# Tuning a minibinder against a Pinirhizobacter phosphopantetheine-binding protein

The target is a phosphopantetheine-binding protein from Pinirhizobacter.

Target sequence: MNSKIELSPAEDAALATVVSLLSDLTADYDISIPHDPYVELQGSLGLDSIDVTQLSSDLQSHYGPTVNLAEYCSRLDLDAIYHLSLGDIARYVTSVHSPGAS

Starting minibinder: SREAFYDYVIEYLVREDGREEAAEELRRGSERLDDPELREYFGELIEAVRSPESLRALAERIEASGLPAEKKVVLFGYLYDIARRRQ

Folding the sequences together gives this model.
Amino acid sequence: MNSKIELSPAEDAALATVVSLLSDLTADYDISIPHDPYVELQGSLGLDSIDVTQLSSDLQSHYGPTVNLAEYCSRLDLDAIYHLSLGDIARYVTSVHSPGAS
Amino acid sequence: SREAFYDYVIEYLVREDGREEAAEELRRGSERLDDPELREYFGELIEAVRSPESLRALAERIEASGLPAEKKVVLFGYLYDIARRRQ
């Protein structure tokens, strides 16, 4: 790890789920999804906006309706979405779905 | 800015030598979507990329629509994706 994103245990568990869902969604893409919070969905992995939409759907199926990555992205400009990292997604998920950490 | 987005997309997406390819990318993208509302807008985008004027008019209509913001992001994001690949 680049030594400076420090994920909480809940955030690290969310990252593992994000990696698992992405690996399923990209099974045919000949890419590997690392457990690395600095990796960017679009900027590093080359995924497109339709892929981001599929991830949003899969996250919502996994976590329930409070997690809506597409809505979260709607509050960002397109360049910020391009640089959205796996760690950013894990933190978002944890912030809206964490029942015990508030 | 919005105006910078339109200039970027128009410069790289609807150039005369790339319009048919852009329409084909949109058609392939549409086949990956399950949402009927998004598929309908992708169909309109396929026609709109034939000219800068058509695309700008459709983009303005999408912006002004009652479409949920997350769906607008998919439509504009995919145009941005195509334009960026051609940069």

All structures and binding effects here are computed predictions, not measurements.

## Helix 5 and the target's Asp48–Asp51 stretch

Trial 1 combines F5R and E70L, and is predicted to be very harmful. In the starting design, Phe5 rests on the target's Leu78 and Glu70 on its Ala70. With one made charged and the other greasy, no reliable binding pose emerges.

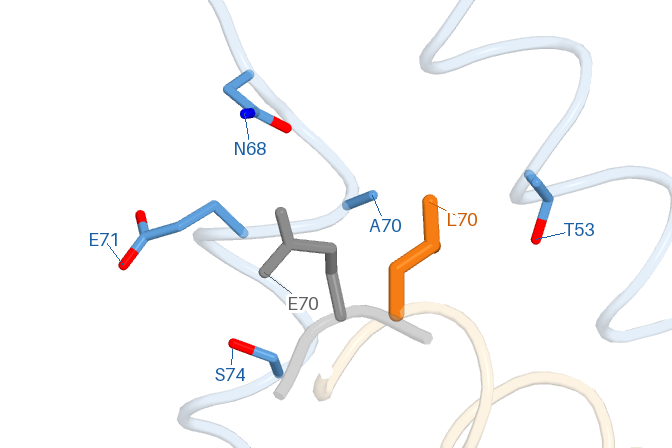
E70L near the target's Asn68, Ala70 and Glu71, with the old side chain gray, the new one orange and target residues blue. These views use one predicted model apiece and draw its polar contacts as dashes; the text follows the consensus of the predictions, so the two can differ.

Trial 2 makes G29W, R32V and Y78R, with a strongly negative predicted effect. The binder's Arg32, on helix 2, normally forms salt bridges with the target's Asp48 and Asp51, which valine cannot do. Its Gly29 and Tyr78 also border the target's Ile50, so this whole region is disturbed, and the pose becomes uncertain.

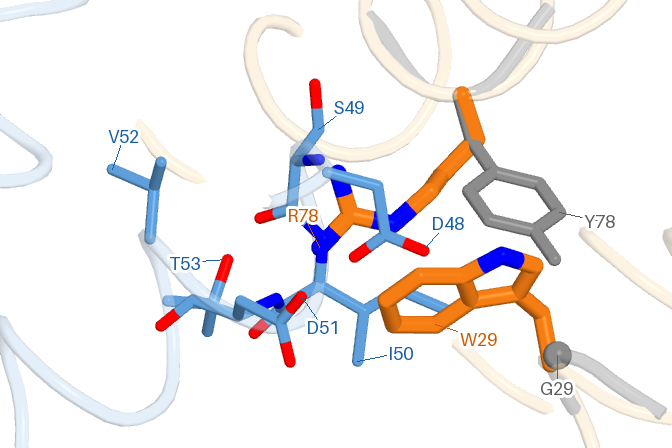
Y78R and G29W, laid onto the earlier pose, by the target's Asp48, Ile50 and Asp51.

In trial 3, R32Y, E70L and Y80H are predicted to be very harmful. Arg32's charge goes, and a smaller, more polar ring replaces Tyr80, which lay against the target's Leu78. The model cannot place this variant dependably.

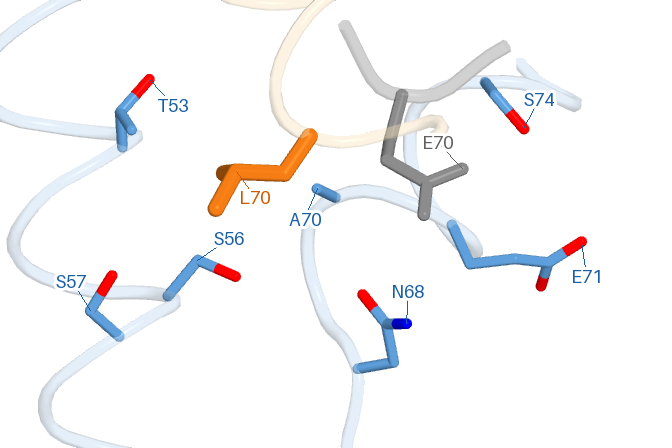
E70L beside the target's Asn68, Ala70 and Ser74.

For trial 4's R32N, V73W and Y80M, the predicted effect is again sharply negative. Asparagine is short and neutral, a poor substitute in a salt bridge. Without a trustworthy pose, we cannot tell how tryptophan fits where the binder's Val73 met the target's Ser74.

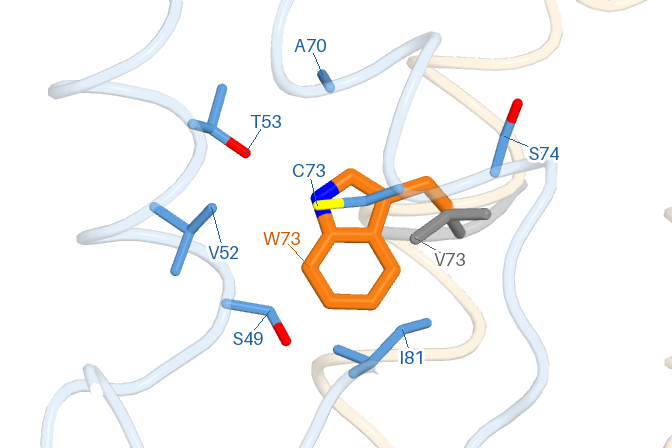
V73W among the target's Ser49, Val52, Ser74 and Ile81.

Trial 5 pairs Y78R with Y80W and is predicted to be very harmful. The binder's Arg78 gains a salt bridge to the target's Asp48 and still touches Ile50, while Trp80 reaches the target's Leu78 and Asp79. These contacts look attractive and do not explain the result.

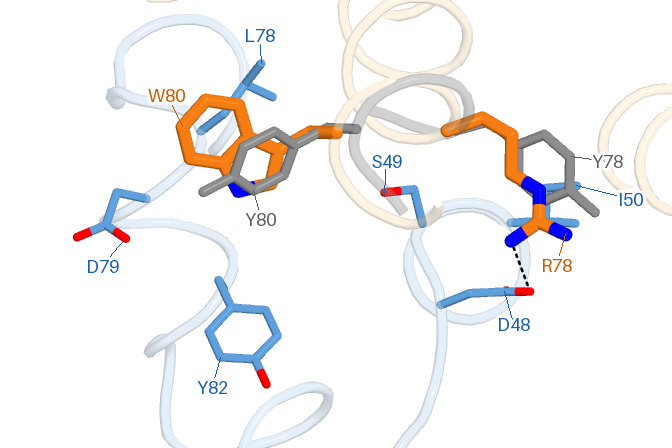
Y78R and Y80W with the target's Asp48, Ile50, Leu78 and Asp79.

Trial 6, L33V with G77L, has a negative predicted effect. The binder's Val33 keeps the contact with the target's Ile50. Where Gly77 made a backbone hydrogen bond to the target's Ser49, leucine now packs against Gln42, Ser49, Leu78 and Ile81. The binder's Val74 picks up a backbone bond to Ser49, but its Asp81 loses a bond to that serine and its contact with Asp48. The added bulk may disrupt a close fit.

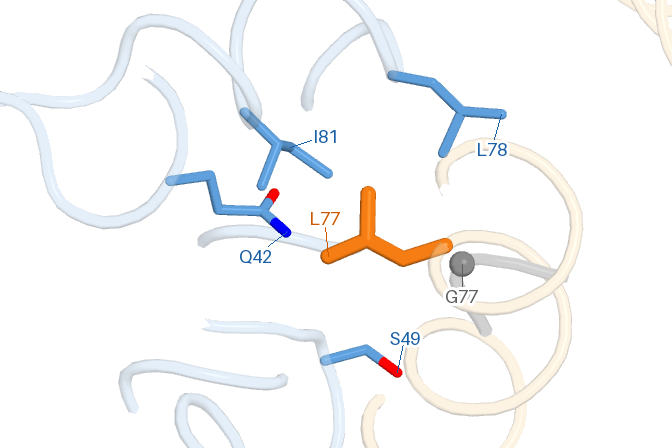
G77L facing the target's Gln42, Ser49, Leu78 and Ile81.

R32Q, Y80R and D81Q, in trial 7, are predicted to be highly harmful. Together they neutralize Arg32, remove a ring from the target's Leu78 and alter Asp81, which hydrogen-bonded to the target's Gln42 and Ser49. No convincing pose remains, and the starting design is still the current lead.

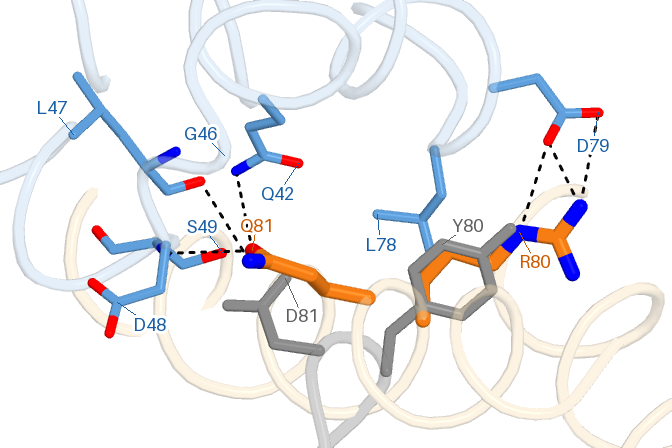
D81Q and Y80R near the target's Gln42, Ser49 and Leu78.

## The surfaces around the target's Ser49 and Ile50

Trial 8 brings F42M, V73Y and F76L, and is predicted to be helpful. Val73 touched only the target's Ser74. Tyrosine spreads across Ser49, Val52, Ala70, Cys73, Ser74 and Ile81 and hydrogen-bonds to Ser49, so a ring with a polar tip seems well suited to this mixed surface.

Meanwhile, the binder's Met42 gives up phenylalanine's contact with the target's Ile50, and Leu76, like Phe76, only grazes the target's Leu78. Tyr73 is the likeliest contributor, though it is not tested alone. All three changes enter the current lead.

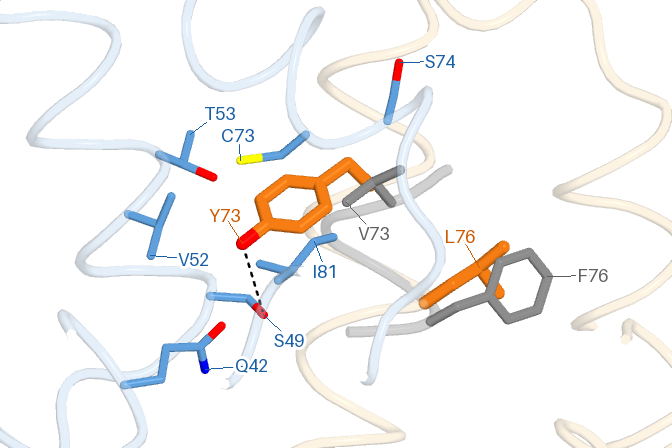
V73Y and F76L with the target's Ser49, Val52, Cys73, Ser74 and Ile81.

The predicted effect of trial 9, L33F, V74M and Y78F, is strongly negative. The binder's Phe33 still meets the target's Ile50, but Met74 leaves Ile50 and keeps only Thr53. Phe78, lacking tyrosine's hydroxyl, no longer touches Asp48. New contacts from the binder's Tyr73 to Leu78 and Tyr80 to Asp79 apparently do not compensate.

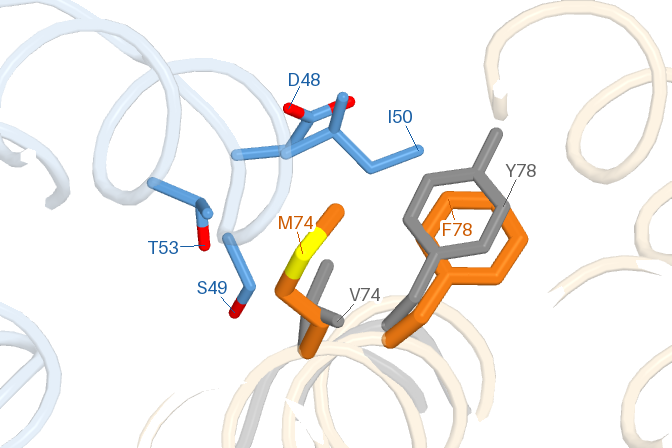
Y78F and V74M by the target's Asp48, Ile50 and Thr53.

Trial 10 makes Y73V, L76F and Y78R, and is predicted to be very harmful. Val73 retreats to the target's Ser74 alone, while Phe76 stays marginal. Arg78 pairs with the target's Asp48 and makes a backbone hydrogen bond to Ser49, and Tyr80 bonds to its Asp79, but the binder's Gly77 loses its own bond to Ser49.

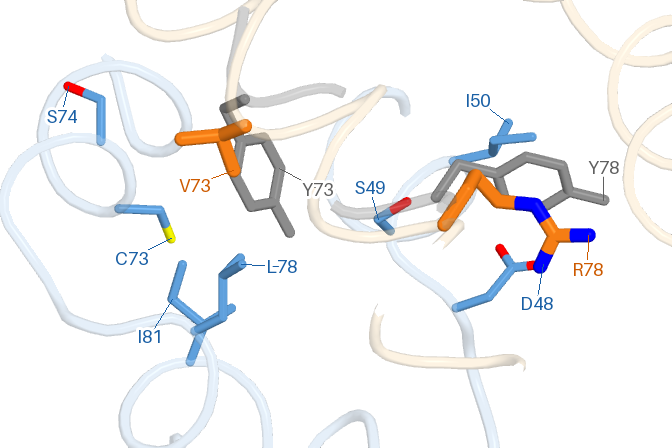
Y73V and Y78R with the target's Asp48, Ser49, Ile50 and Ser74.

With R32K, L33M and E70F, trial 11 has a severely negative predicted effect and no dependable pose. Lysine keeps the charge facing the target's Asp48 and Asp51 but lacks arginine's broad hydrogen-bonding head. That may matter, though the changes beside the target's Ile50 and Ala70 could equally be responsible.

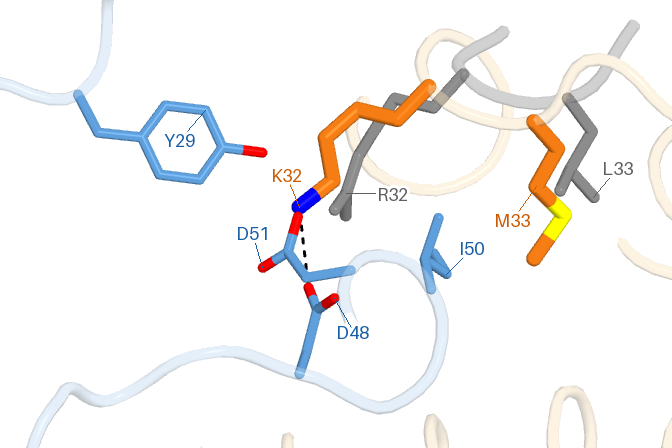
R32K and L33M near the target's Asp48, Ile50 and Asp51.

Trial 12's F5R, Y73D and Y78V are predicted to be very harmful. Arg5 still reaches the target's Leu78, but Asp73 scarcely brushes Ser74 and Val78 keeps only Ile50. The binder shifts, and its Asp81 loses the bond to the target's Gln42. Short side chains probably leave too much surface uncovered.

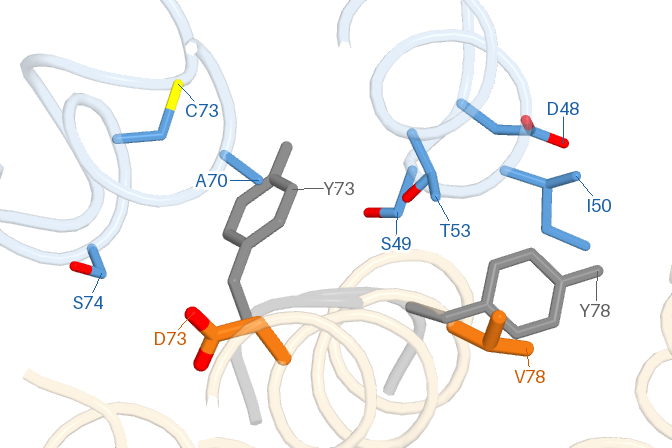
Y73D and Y78V by the target's Asp48, Ile50 and Ser74.

In trial 13, F5W and R32H have a strongly negative predicted effect, leaving the pose unresolved. Tryptophan enlarges the ring that lay on the target's Leu78. Histidine, shorter than arginine and mostly neutral, is unlikely to bridge the target's Asp48 and Asp51.

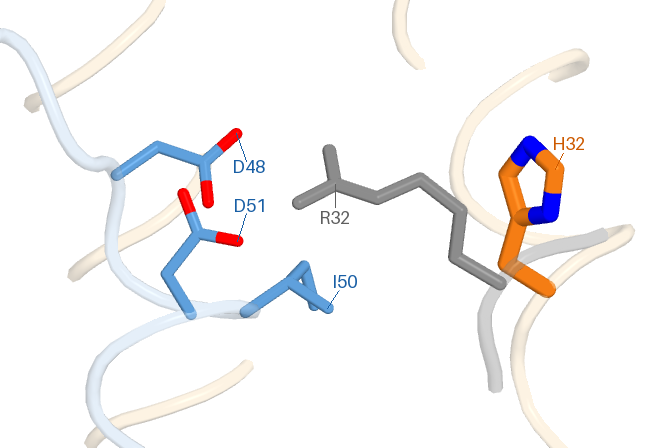
R32H opposite the target's Asp48, Ile50 and Asp51.

## Along helix 5, from position 69 to 84

Trial 14 combines A69L and D81Y, and is predicted to be harmful. Position 69 still only skims the target's Ser74. Tyr81 removes a like-charge pairing with the target's Asp48, but trades aspartate's bonds to Gln42 and Ser49 for one to the Gly46 backbone. The target's Ser49 also loses its bonds with the binder's Tyr73 and Gly77, gaining backbone bonds with Val74 and Tyr78. The original network seems worth the nearby repulsion.

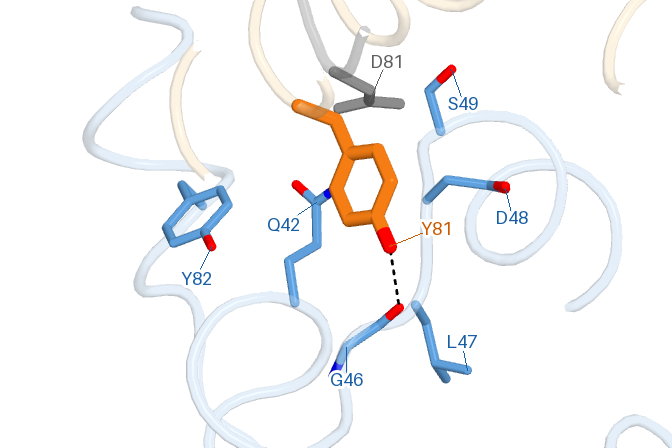
D81Y with the target's Gln42, Gly46, Asp48 and Ser49.

R32Q, A69V and E70I make up trial 15, whose predicted effect is heavily negative. Greasy, branched side chains replace Ala69 and Glu70 near the target's Ser74 and Ala70, and Arg32's charge is gone again. As with every variant that replaces Arg32, no credible pose is found.

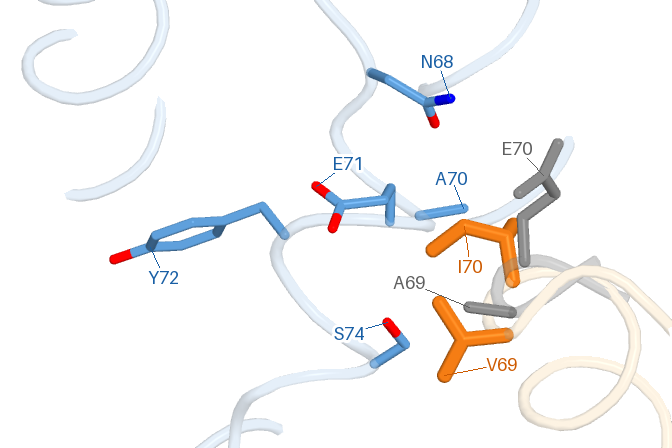
E70I and A69V, laid onto the earlier pose, near the target's Asn68, Ala70 and Glu71.

Trial 16 introduces F5M, Y78M and Y80K, predicted to be very harmful. Met5 and Lys80 still touch the target's Leu78, but Met78 misses its Asp48. The binder's Tyr73 loses its bond to Ser49, while Arg32 gains one to the target's Tyr29. Flexible chains may pack less snugly than the rings they replace.

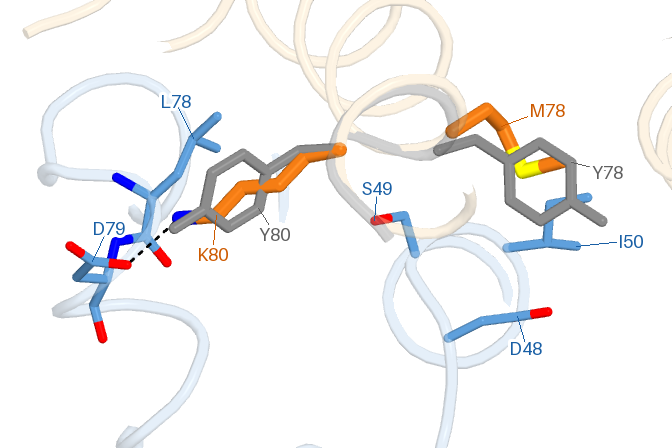
Y78M and Y80K by the target's Asp48, Ile50 and Leu78.

For Y73L, G77M and R84Q in trial 17, the predicted effect is strongly negative, and the binder's placement is unclear. Leucine lacks Tyr73's hydroxyl, and methionine adds bulk beside the target's Ser49. Glutamine cannot keep the salt bridge that Arg84, lying against the target's Tyr82, makes to Asp79 in the current lead.

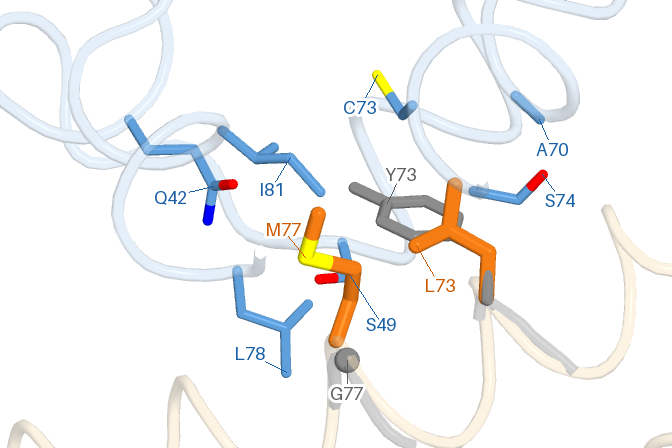
Y73L and G77M, laid onto the earlier pose, with the target's Ser49, Ser74 and Ile81.

Trial 18 makes just Y73V and L76F, and is predicted to be harmful. The broad packing and the bond to the target's Ser49 disappear, while position 76 stays peripheral, again pointing toward Tyr73. Trial 10 differs only by Y78R and fares worse, suggesting that arginine there is a liability despite its salt bridge.

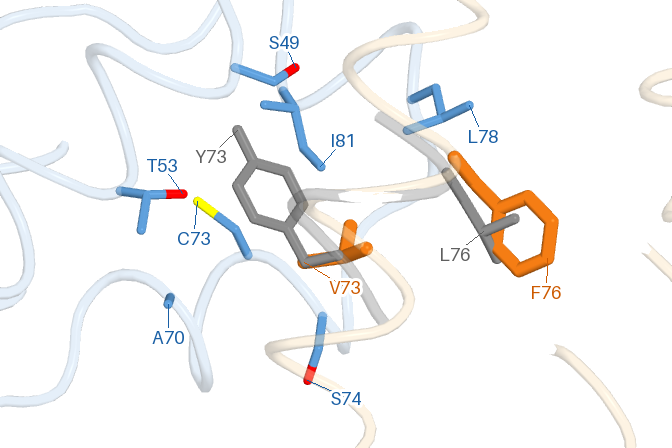
Y73V and L76F with the target's Ser49, Cys73, Ser74 and Leu78.

Trial 19, A69G with E70D, has a positive predicted effect. Glu70 touched only the target's Ala70, whereas the shorter aspartate hydrogen-bonds to Asn68 and nestles against Asn68, Ala70 and Glu71. The binder's Gly69 makes only glancing contacts but may allow a closer approach. Both changes join the current lead.

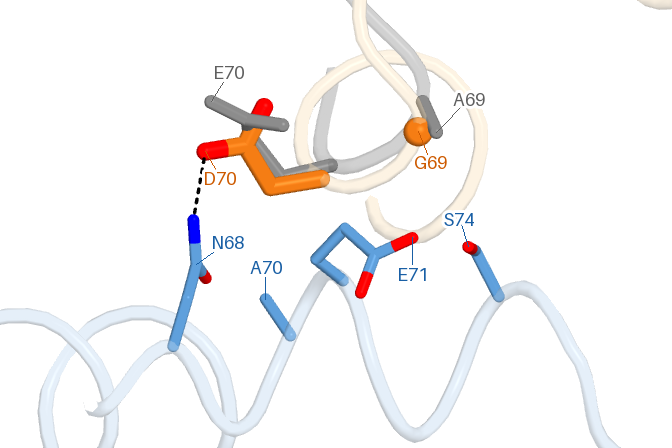
E70D and A69G beside the target's Asn68, Ala70 and Glu71.

## What this target wants from a binder

The best design overall carries F42M, A69G, E70D, V73Y and F76L. It is predicted to be a large improvement on the start, with a confidently modelled interface.

Final sequence: SREAFYDYVIEYLVREDGREEAAEELRRGSERLDDPELREYMGELIEAVRSPESLRALAERIEASGLPGDKKYVLLGYLYDIARRRQ

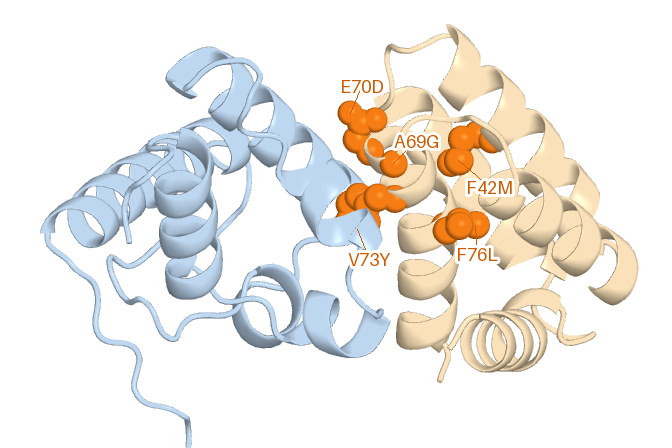
The final complex, with the target pale blue, the binder pale orange and side chains that differ from the start as orange spheres.

Most changes came in groups, so these preferences are inferences. The predictions favor a helix 5 fitted closely around the target's Ser49, with tyrosine at 73 for broad packing and a hydrogen bond, glycine at 77 for room, and aspartate at 81 to bond with Gln42 and Ser49. At 70, they favor a short polar side chain that reaches the target's Asn68, with glycine beside it at 69.

They also favor keeping the binder's Arg32 against the target's Asp48 and Asp51, and its Leu33, Val74 and Tyr78 around Ile50. The binder's Phe5 and Tyr80 supply rings for the target's Leu78, and its Arg84 rests on Tyr82.

The predictions argue against replacing Arg32 or Tyr78, adding bulk at 77, shrinking 73 or making 70 hydrophobic. An extra salt bridge to the target's Asp48 is no reason by itself to expect tighter binding.